# Tuning a minibinder against a Chloroflexota DUF5655 protein

Target, a DUF5655 domain-containing protein from unclassified Chloroflexota: MSVGLFNDKTNPPSEAQVLEAVGPKVHLWKQLLQVLRSQYRVIEDFKYLYGKRYGWALRFRVKSQLLVSLFPTQGGFVAQVNLGPEDIEQALALNPSDNIQKAIERANPYPEGRWLFISIETEEDLRDVQRLVEMRARSKRLV

Starting binder, 81 residues: SEEEEEEEEEKLEDAKALLFALRNAIFDYKKTGDKDDLPLMKELNSELSSDSKALLKKSEKRKDVLKEAEAEYHQIIAAVQ

Structure prediction before any mutation:
């Protein structure tokens, strides 16, 4: 099972295919893009990431640092947010939603942090991801 | 130039992400034994070019992490042949 729907390096999806895949969550997708573009000095690219377990994603970078990657899925999308160990501790201390807690628990723990993969199904999920993105932005001095 | 420094920083961040992804595949394989992780490991190892490894090796900490990941990768591949 892969994170994103489009997991063939040789077959990049078109923008239309991406939006069709996101489907019923397209409003959340567009909302997040608007927030990212308005709040950060982002550079965007659409790239095949890290092999068949991950897939094609829209990356948002600031000052050469990855801020967040968005993987279209079948009927939604997944946000990848990478957090250092201090940010993971802070996120847990804020009593996050079950979705965020489970994303942290699923992630392999390393001394330098964790890659969090968060399915965005609701507006609450969107706000949670925005919080995590801002946490990373501050820790990497991107703001 | 500023463009060359920015491009090198982007390449370093991409190399760091590739190494992290390889470590994830190794970790998951050791945890579950899922054979689908084997071709993923091989793909990720092959994408860690000599240029990417040279960038990683500029940090002693990252150099050690790379060395351990490569050793674990080769051990797994040798054991399953």
């Amino acid at each position: 099972m892969s994170v994103g729907l489009f997991n063939d390096k040789t077959n990049p999806p078109s923008e239309a295919q991406v939006l069709e895949a996101v489907g019923p969550k397209v409003h959340l997708w567009k909302q997040l893009l608007q927030v990212l573009r308005s709040q950060y000095r982002v550079i965007e690219d659409f790239k095949y990431l890290y092999g068949k377990r991950y897939g094609w994603a829209l990356r948002f970078r600031v000052k050469s640092q990855l801020l967040v990657s968005l993987f279209p899925t079948q009927g939604g999308f997944v946000a990848q947010v990478n957090l250092g160990p201090e940010d993971i501790e802070q996120a847990l201390a804020l009593n996050p939603s079950d979705n965020i807690q489970k994303a942290i628990e699923r992630a392999n723990p390393y001394p330098e942090g964790r890659w969090l993969f968060i399915s965005i199904e609701t507006e609450e999920d969107l706000r949670d991801v925005q919080r995590l993105v801002e946490m990373r932005a501050r820790s990497k001095r991107l703001v | 130039s500023e463009e060359e420094e920015e491009e090198e920083e982007e390449k370093l961040e991409d190399a760091k992400a590739l190494l992290f992804a390889l470590r994830n595949a190794i970790f998951d394989y050791k945890k579950t034994g899922d054979k689908d992780d084997l071709p993923l490991m091989k793909e990720l190892n092959s994408e860690l070019s000599s240029d990417s490894k040279a960038l990683l090796k500029k940090s002693e900490k990252r150099k050690d992490v790379l060395k351990e990941a490569e050793a674990e990768y080769h051990q797994i591949i040798a054991a399953v042949q």

The binder's first helix runs from the target's basic K47, R59 and R61, past aromatic Y50 and W115, to its N108–E112 loop. The second helix meets the target's Y50–R53 loop and K9. Every structure and binding effect here is computed, not measured. Each candidate is built on and compared with the best design so far, the parent.

## 1. E6L+E10Q+E43M

If E6L+E10Q+E43M is introduced, binding is predicted to weaken. L6 reaches target K63, but Q10 gives up the salt bridge to target R61, and binder D14 loses its bridge to target K47. Poorer charge pairing may contribute. The starting design remains the parent.

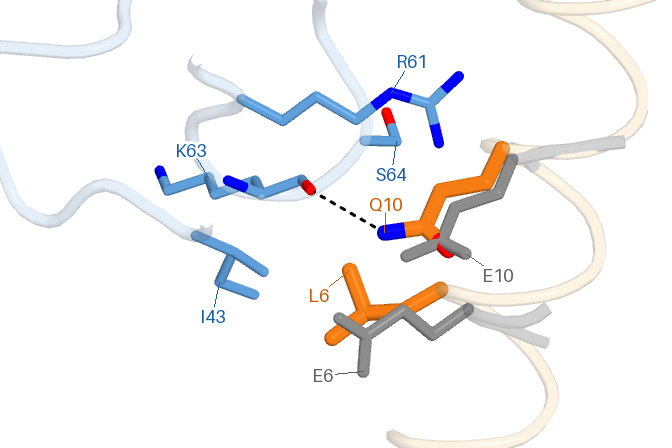
E10Q and E6L near target R61, K63 and S64, with old side chains gray, new ones orange and target residues blue. Here and below, any dashes link polar atoms that lie close in one sampled model; a bond that most other predictions lack is treated as absent in the text.

## 2. E6L+S52D

Predicted engagement by the E6L+S52D variant intensifies, making it the parent. Position 6 only grazes target S64 before and after, and position 52 has no stable target contact. Binder E9 gains a hydrogen bond to S64, but the contacts explain little.

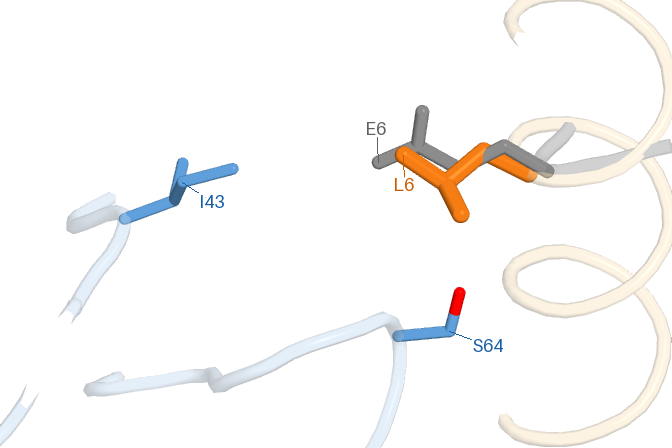
E6L near target I43 and S64.

## 3. L6Q+F20L

For L6Q+F20L, the computed verdict is strongly detrimental. Q6 adds a backbone hydrogen bond to target S64. However, F20 lay against target Y110, E112 and W115, and the smaller leucine reaches only W115, a plausible cost.

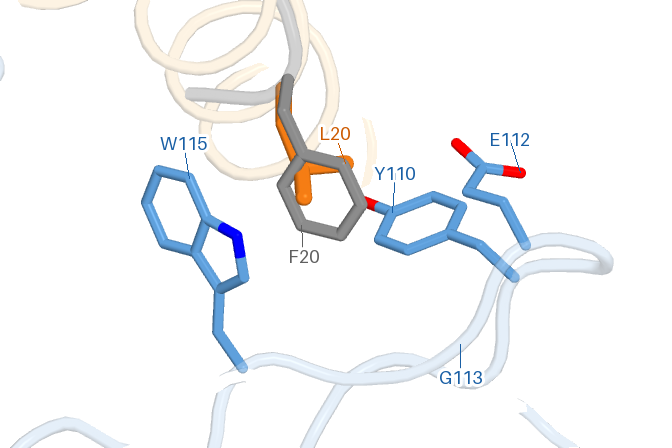
F20L with target Y110, E112 and W115.

## 4. F20R+L44T

With F20R+L44T, predicted binding stays about the same, so the parent stands. R20 keeps all three of phenylalanine's partners and adds a salt bridge to target E112. T44 trades packing on target Y50 for a hydrogen bond to its backbone. A long side chain can apparently substitute for the ring at 20.

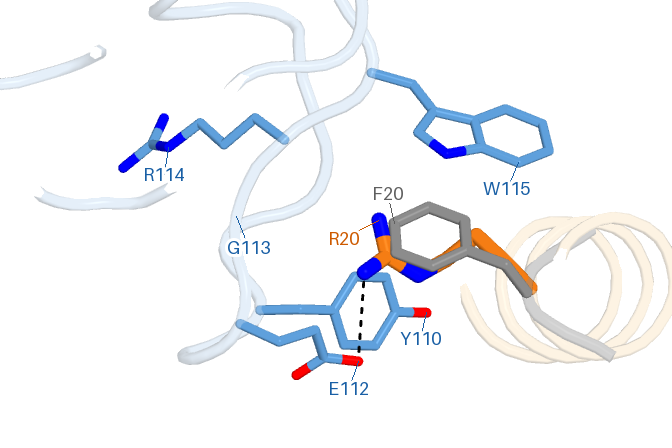
F20R with target Y110, E112 and W115.

## 5. F20Q+N24D

Modelled engagement by F20Q+N24D persists essentially unchanged, and neither change is kept. Q20 still spans target Y110 and W115. D24, shaped like asparagine, keeps the hydrogen bonds to target N108 and Y110 while dropping the one to Y54.

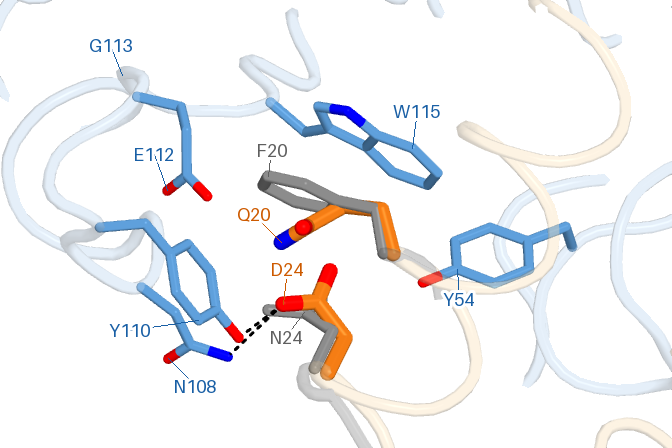
N24D and F20Q with target Y54, N108, Y110 and W115.

## 6. F20N+D28E+L40M

The predicted verdict on F20N+D28E+L40M is detrimental. Short N20 touches only target W115, as leucine did. E28 rests on target R53 but loses aspartate's salt bridge there and its hydrogen bond to target N108, while M40 leaves target G51. Any of these could matter.

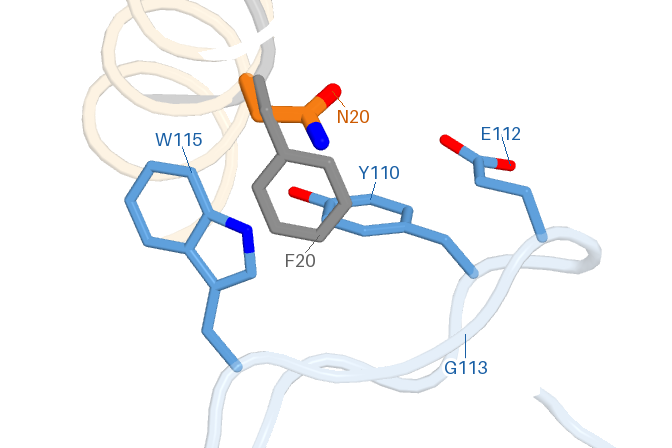
F20N with target Y110, E112 and W115.

## 7. N24S+D28Q

Introduce N24S+D28Q and binding is expected to weaken sharply. Of asparagine's hydrogen bonds to target Y54, N108 and Y110, serine keeps only N108. Neutral Q28 loses the bridge to target R53 and merely brushes N108. This polar network probably needs a close geometric fit.

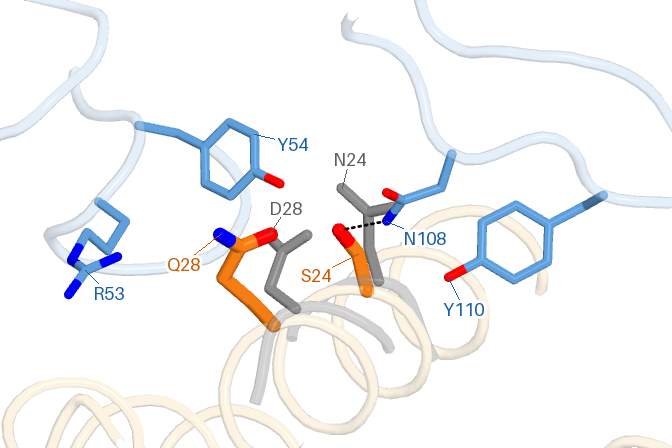
N24S and D28Q with target R53, Y54, N108 and Y110.

## 8. A21F+R23D+L40K

Predicted engagement by A21F+R23D+L40K wanes drastically, and no reliable bound arrangement emerges, so explanations come from the parent. Phenylalanine could crowd target Y50 and W115, where alanine fitted. D23 would face target E112, and K40 target R53, both like-charge pairings.

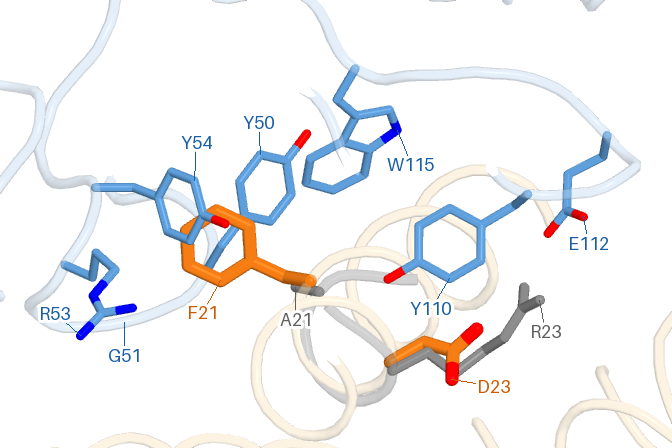
A21F and R23D laid onto the parent's pose, near target Y50, Y110, E112 and W115.

## 9. D14R+L40N+E43D

D14R+L40N+E43D gets a strongly detrimental computed verdict. D14 bridged target K47 and R59, whereas arginine, presumably repelled, makes no lasting contact. N40 keeps target R53 but loses G51, and the shorter D43 loses both target G51 and the K52 backbone.

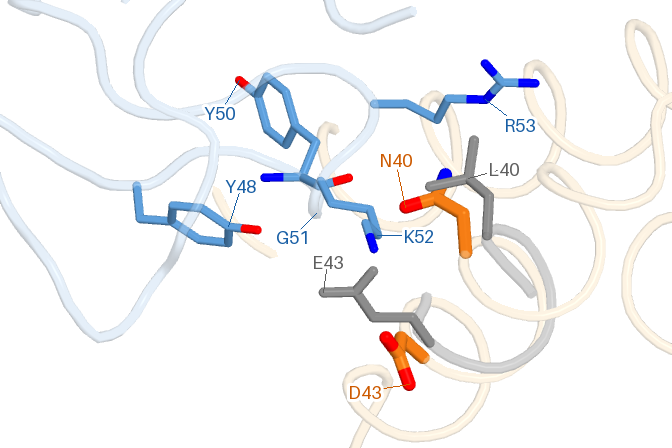
L40N and E43D with target G51, K52 and R53.

## 10. E10D+R23K

If E10D+R23K goes in, binding should weaken, according to the prediction. Both salt bridges survive, to target R61 and E112 respectively. D10 gains a hydrogen bond to target S64 but stops packing on R61, and position 23 loses its backbone hydrogen bond to target Y110. Conserving charge seems insufficient.

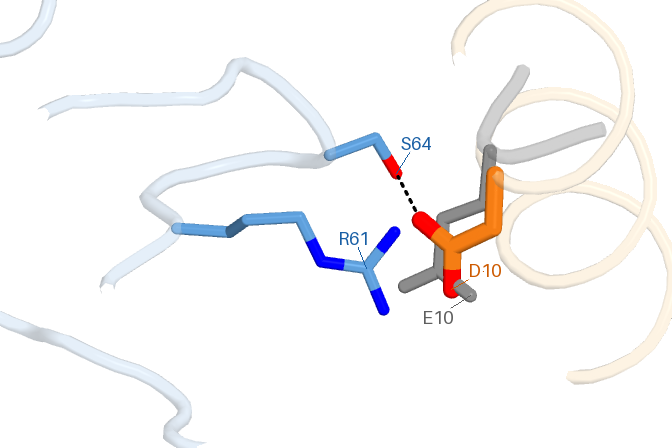
E10D with target R61 and S64.

## 11. L6Y+L44D

Computed engagement by L6Y+L44D holds about level, leaving the parent in place. Y6 adds a backbone hydrogen bond to target S64, while D44 loses target Y50. Either leucine's packing at 44 is dispensable or gains elsewhere offset it.

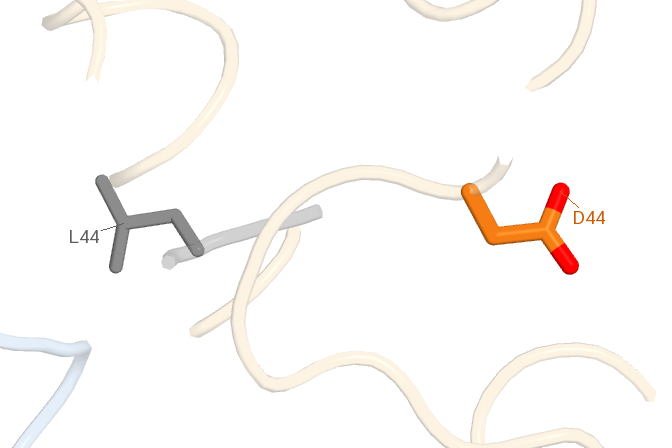
L44D, with the old binder laid onto the new pose and no target residue close enough to draw.

## 12. E13M+E43A

For E13M+E43A, the predicted verdict is strongly detrimental. M13 packs more widely, on target R61, Q65 and L66, but loses the hydrogen bond to Q65. A43 loses target G51 and the K52 backbone. Extra hydrophobic contact apparently cannot replace what these glutamates supply.

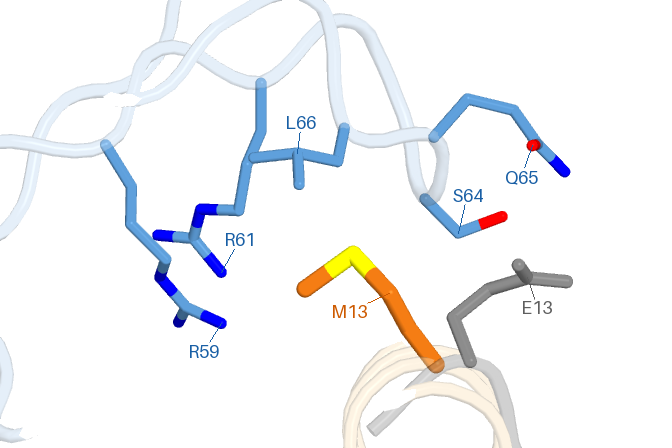
E13M with target R61, Q65 and L66.

## 13. A21R+F27L

With A21R+F27L, binding is predicted to drop steeply. R21 hydrogen-bonds to the backbone of target Y50 but leaves W115, and L27 keeps target N108 but loses Y110. The binder shifts, breaking hydrogen bonds to target S64 and Q65. Arginine probably needs more room than alanine's spot offers.

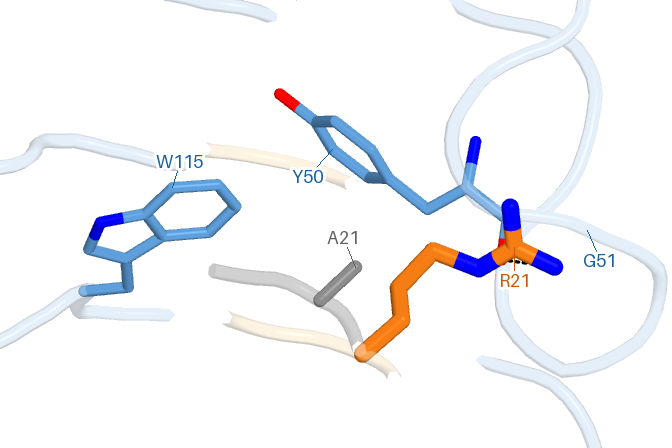
A21R with target Y50, G51 and W115.

## 14. E13L+D37I

Modelled engagement by E13L+D37I wanes. L13 packs on target R61 instead of hydrogen-bonding to Q65, and I37 forfeits the salt bridge to target R53. Both swaps remove a polar partner from the target, which likely hurts.

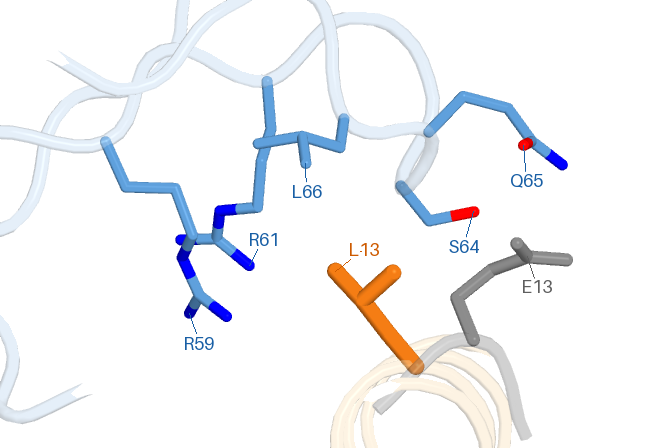
E13L with target R61 and Q65.

## 15. E10I+L44V

The computed verdict on E10I+L44V is beneficial, and it becomes the parent. I10 packs on target R61 and S64 without glutamate's salt bridge, while binder D14 switches a bridge from target K47 to R61. V44 only skims target Y50, which binder L18 now contacts. Given the glutamine and aspartate candidates, position 10 may value nonpolar packing over charge.

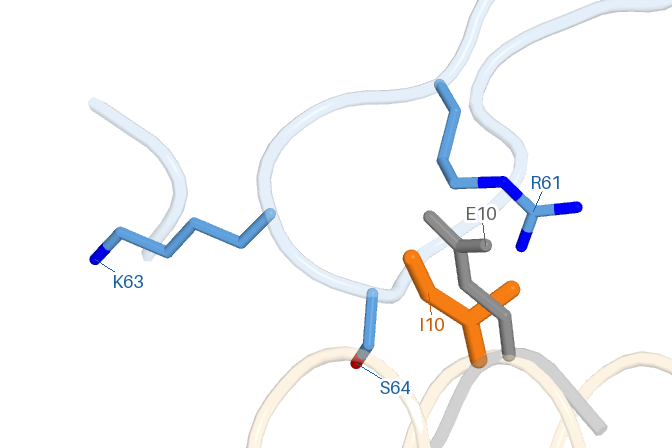
E10I with target R61, K63 and S64.

## 16. F27I+P39E+E47L

If F27I+P39E+E47L is introduced, predicted binding improves, so all three carry forward. L47 replaces a salt bridge to target K9 with packing on K9 and Y50. I27 leaves target N108 and grazes Y110 and P111, while binder F20 loses Y110 and W115. Position 39 has no stable target contact either way, though glutamate generally suits helices better than proline. No single change can be credited.

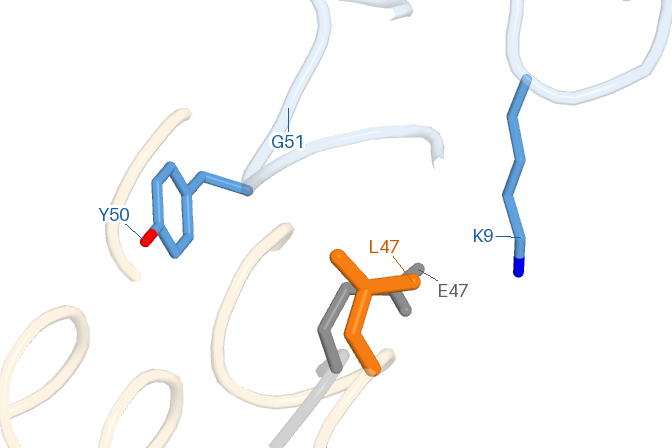
E47L with target K9, Y50 and G51.

## 17. E9D+A21V

Predicted engagement by E9D+A21V wanes, and the parent stays. Position 9 still just brushes target S64, and V21 keeps alanine's partners, target Y50 and W115. Binder F20 regains Y110 and W115, but binder R23 loses target P111 and D28 its hydrogen bond to target N108. Even valine's modest bulk may nudge the helix.

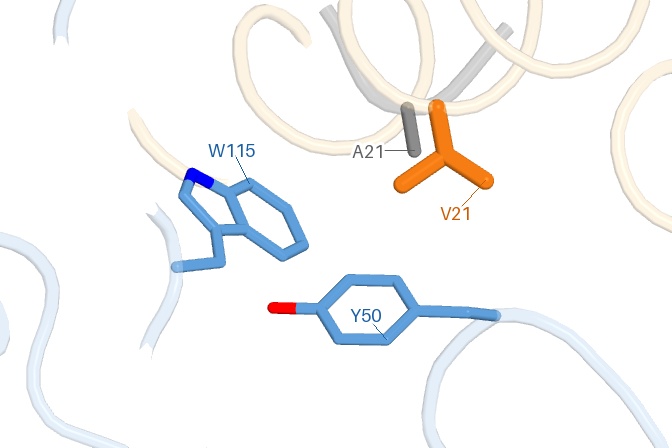
A21V with target Y50 and W115.

## What this target wants

The best design is candidate 16, carrying E6L+E10I+F27I+P39E+L44V+E47L+S52D. It has a confidently modelled interface and is predicted to bind far better than the start.

Final sequence: SEEEELEEEIKLEDAKALLFALRNAIIDYKKTGDKDDLELMKEVNSLLSSDDKALLKKSEKRKDVLKEAEAEYHQIIAAVQ

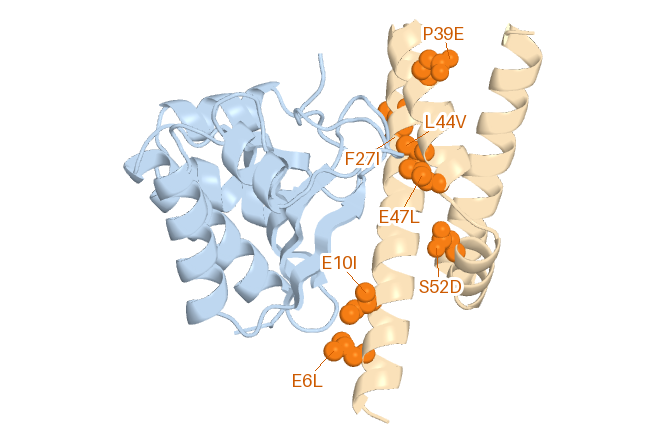
The final complex, target pale blue and binder pale orange, with side chains that differ from the start as orange spheres.

Changes always came in groups, so preferences at single positions are inferences. The predictions favor a polar framework on the binder: D14 against target K47, R59 and R61, E13 at Q65, R23 at E112, D37 at R53, and E43 reaching the K52 backbone. Binder N24 (or aspartate) and D28 supply hydrogen bonds to the target's N108–E112 loop.

For packing, they favor a tiny alanine at binder 21 against target Y50 and W115, leucine at 40 along the Y50–Y54 loop, and nonpolar I10 and L47 beside target R61 and K9. Binder 20 accepts phenylalanine, arginine or glutamine, while 44 looks tolerant.

They argue against enlarging binder 21, using leucine or asparagine at 20, shortening 43, making 13 or 37 hydrophobic, and reversing the charge at 14 or 23.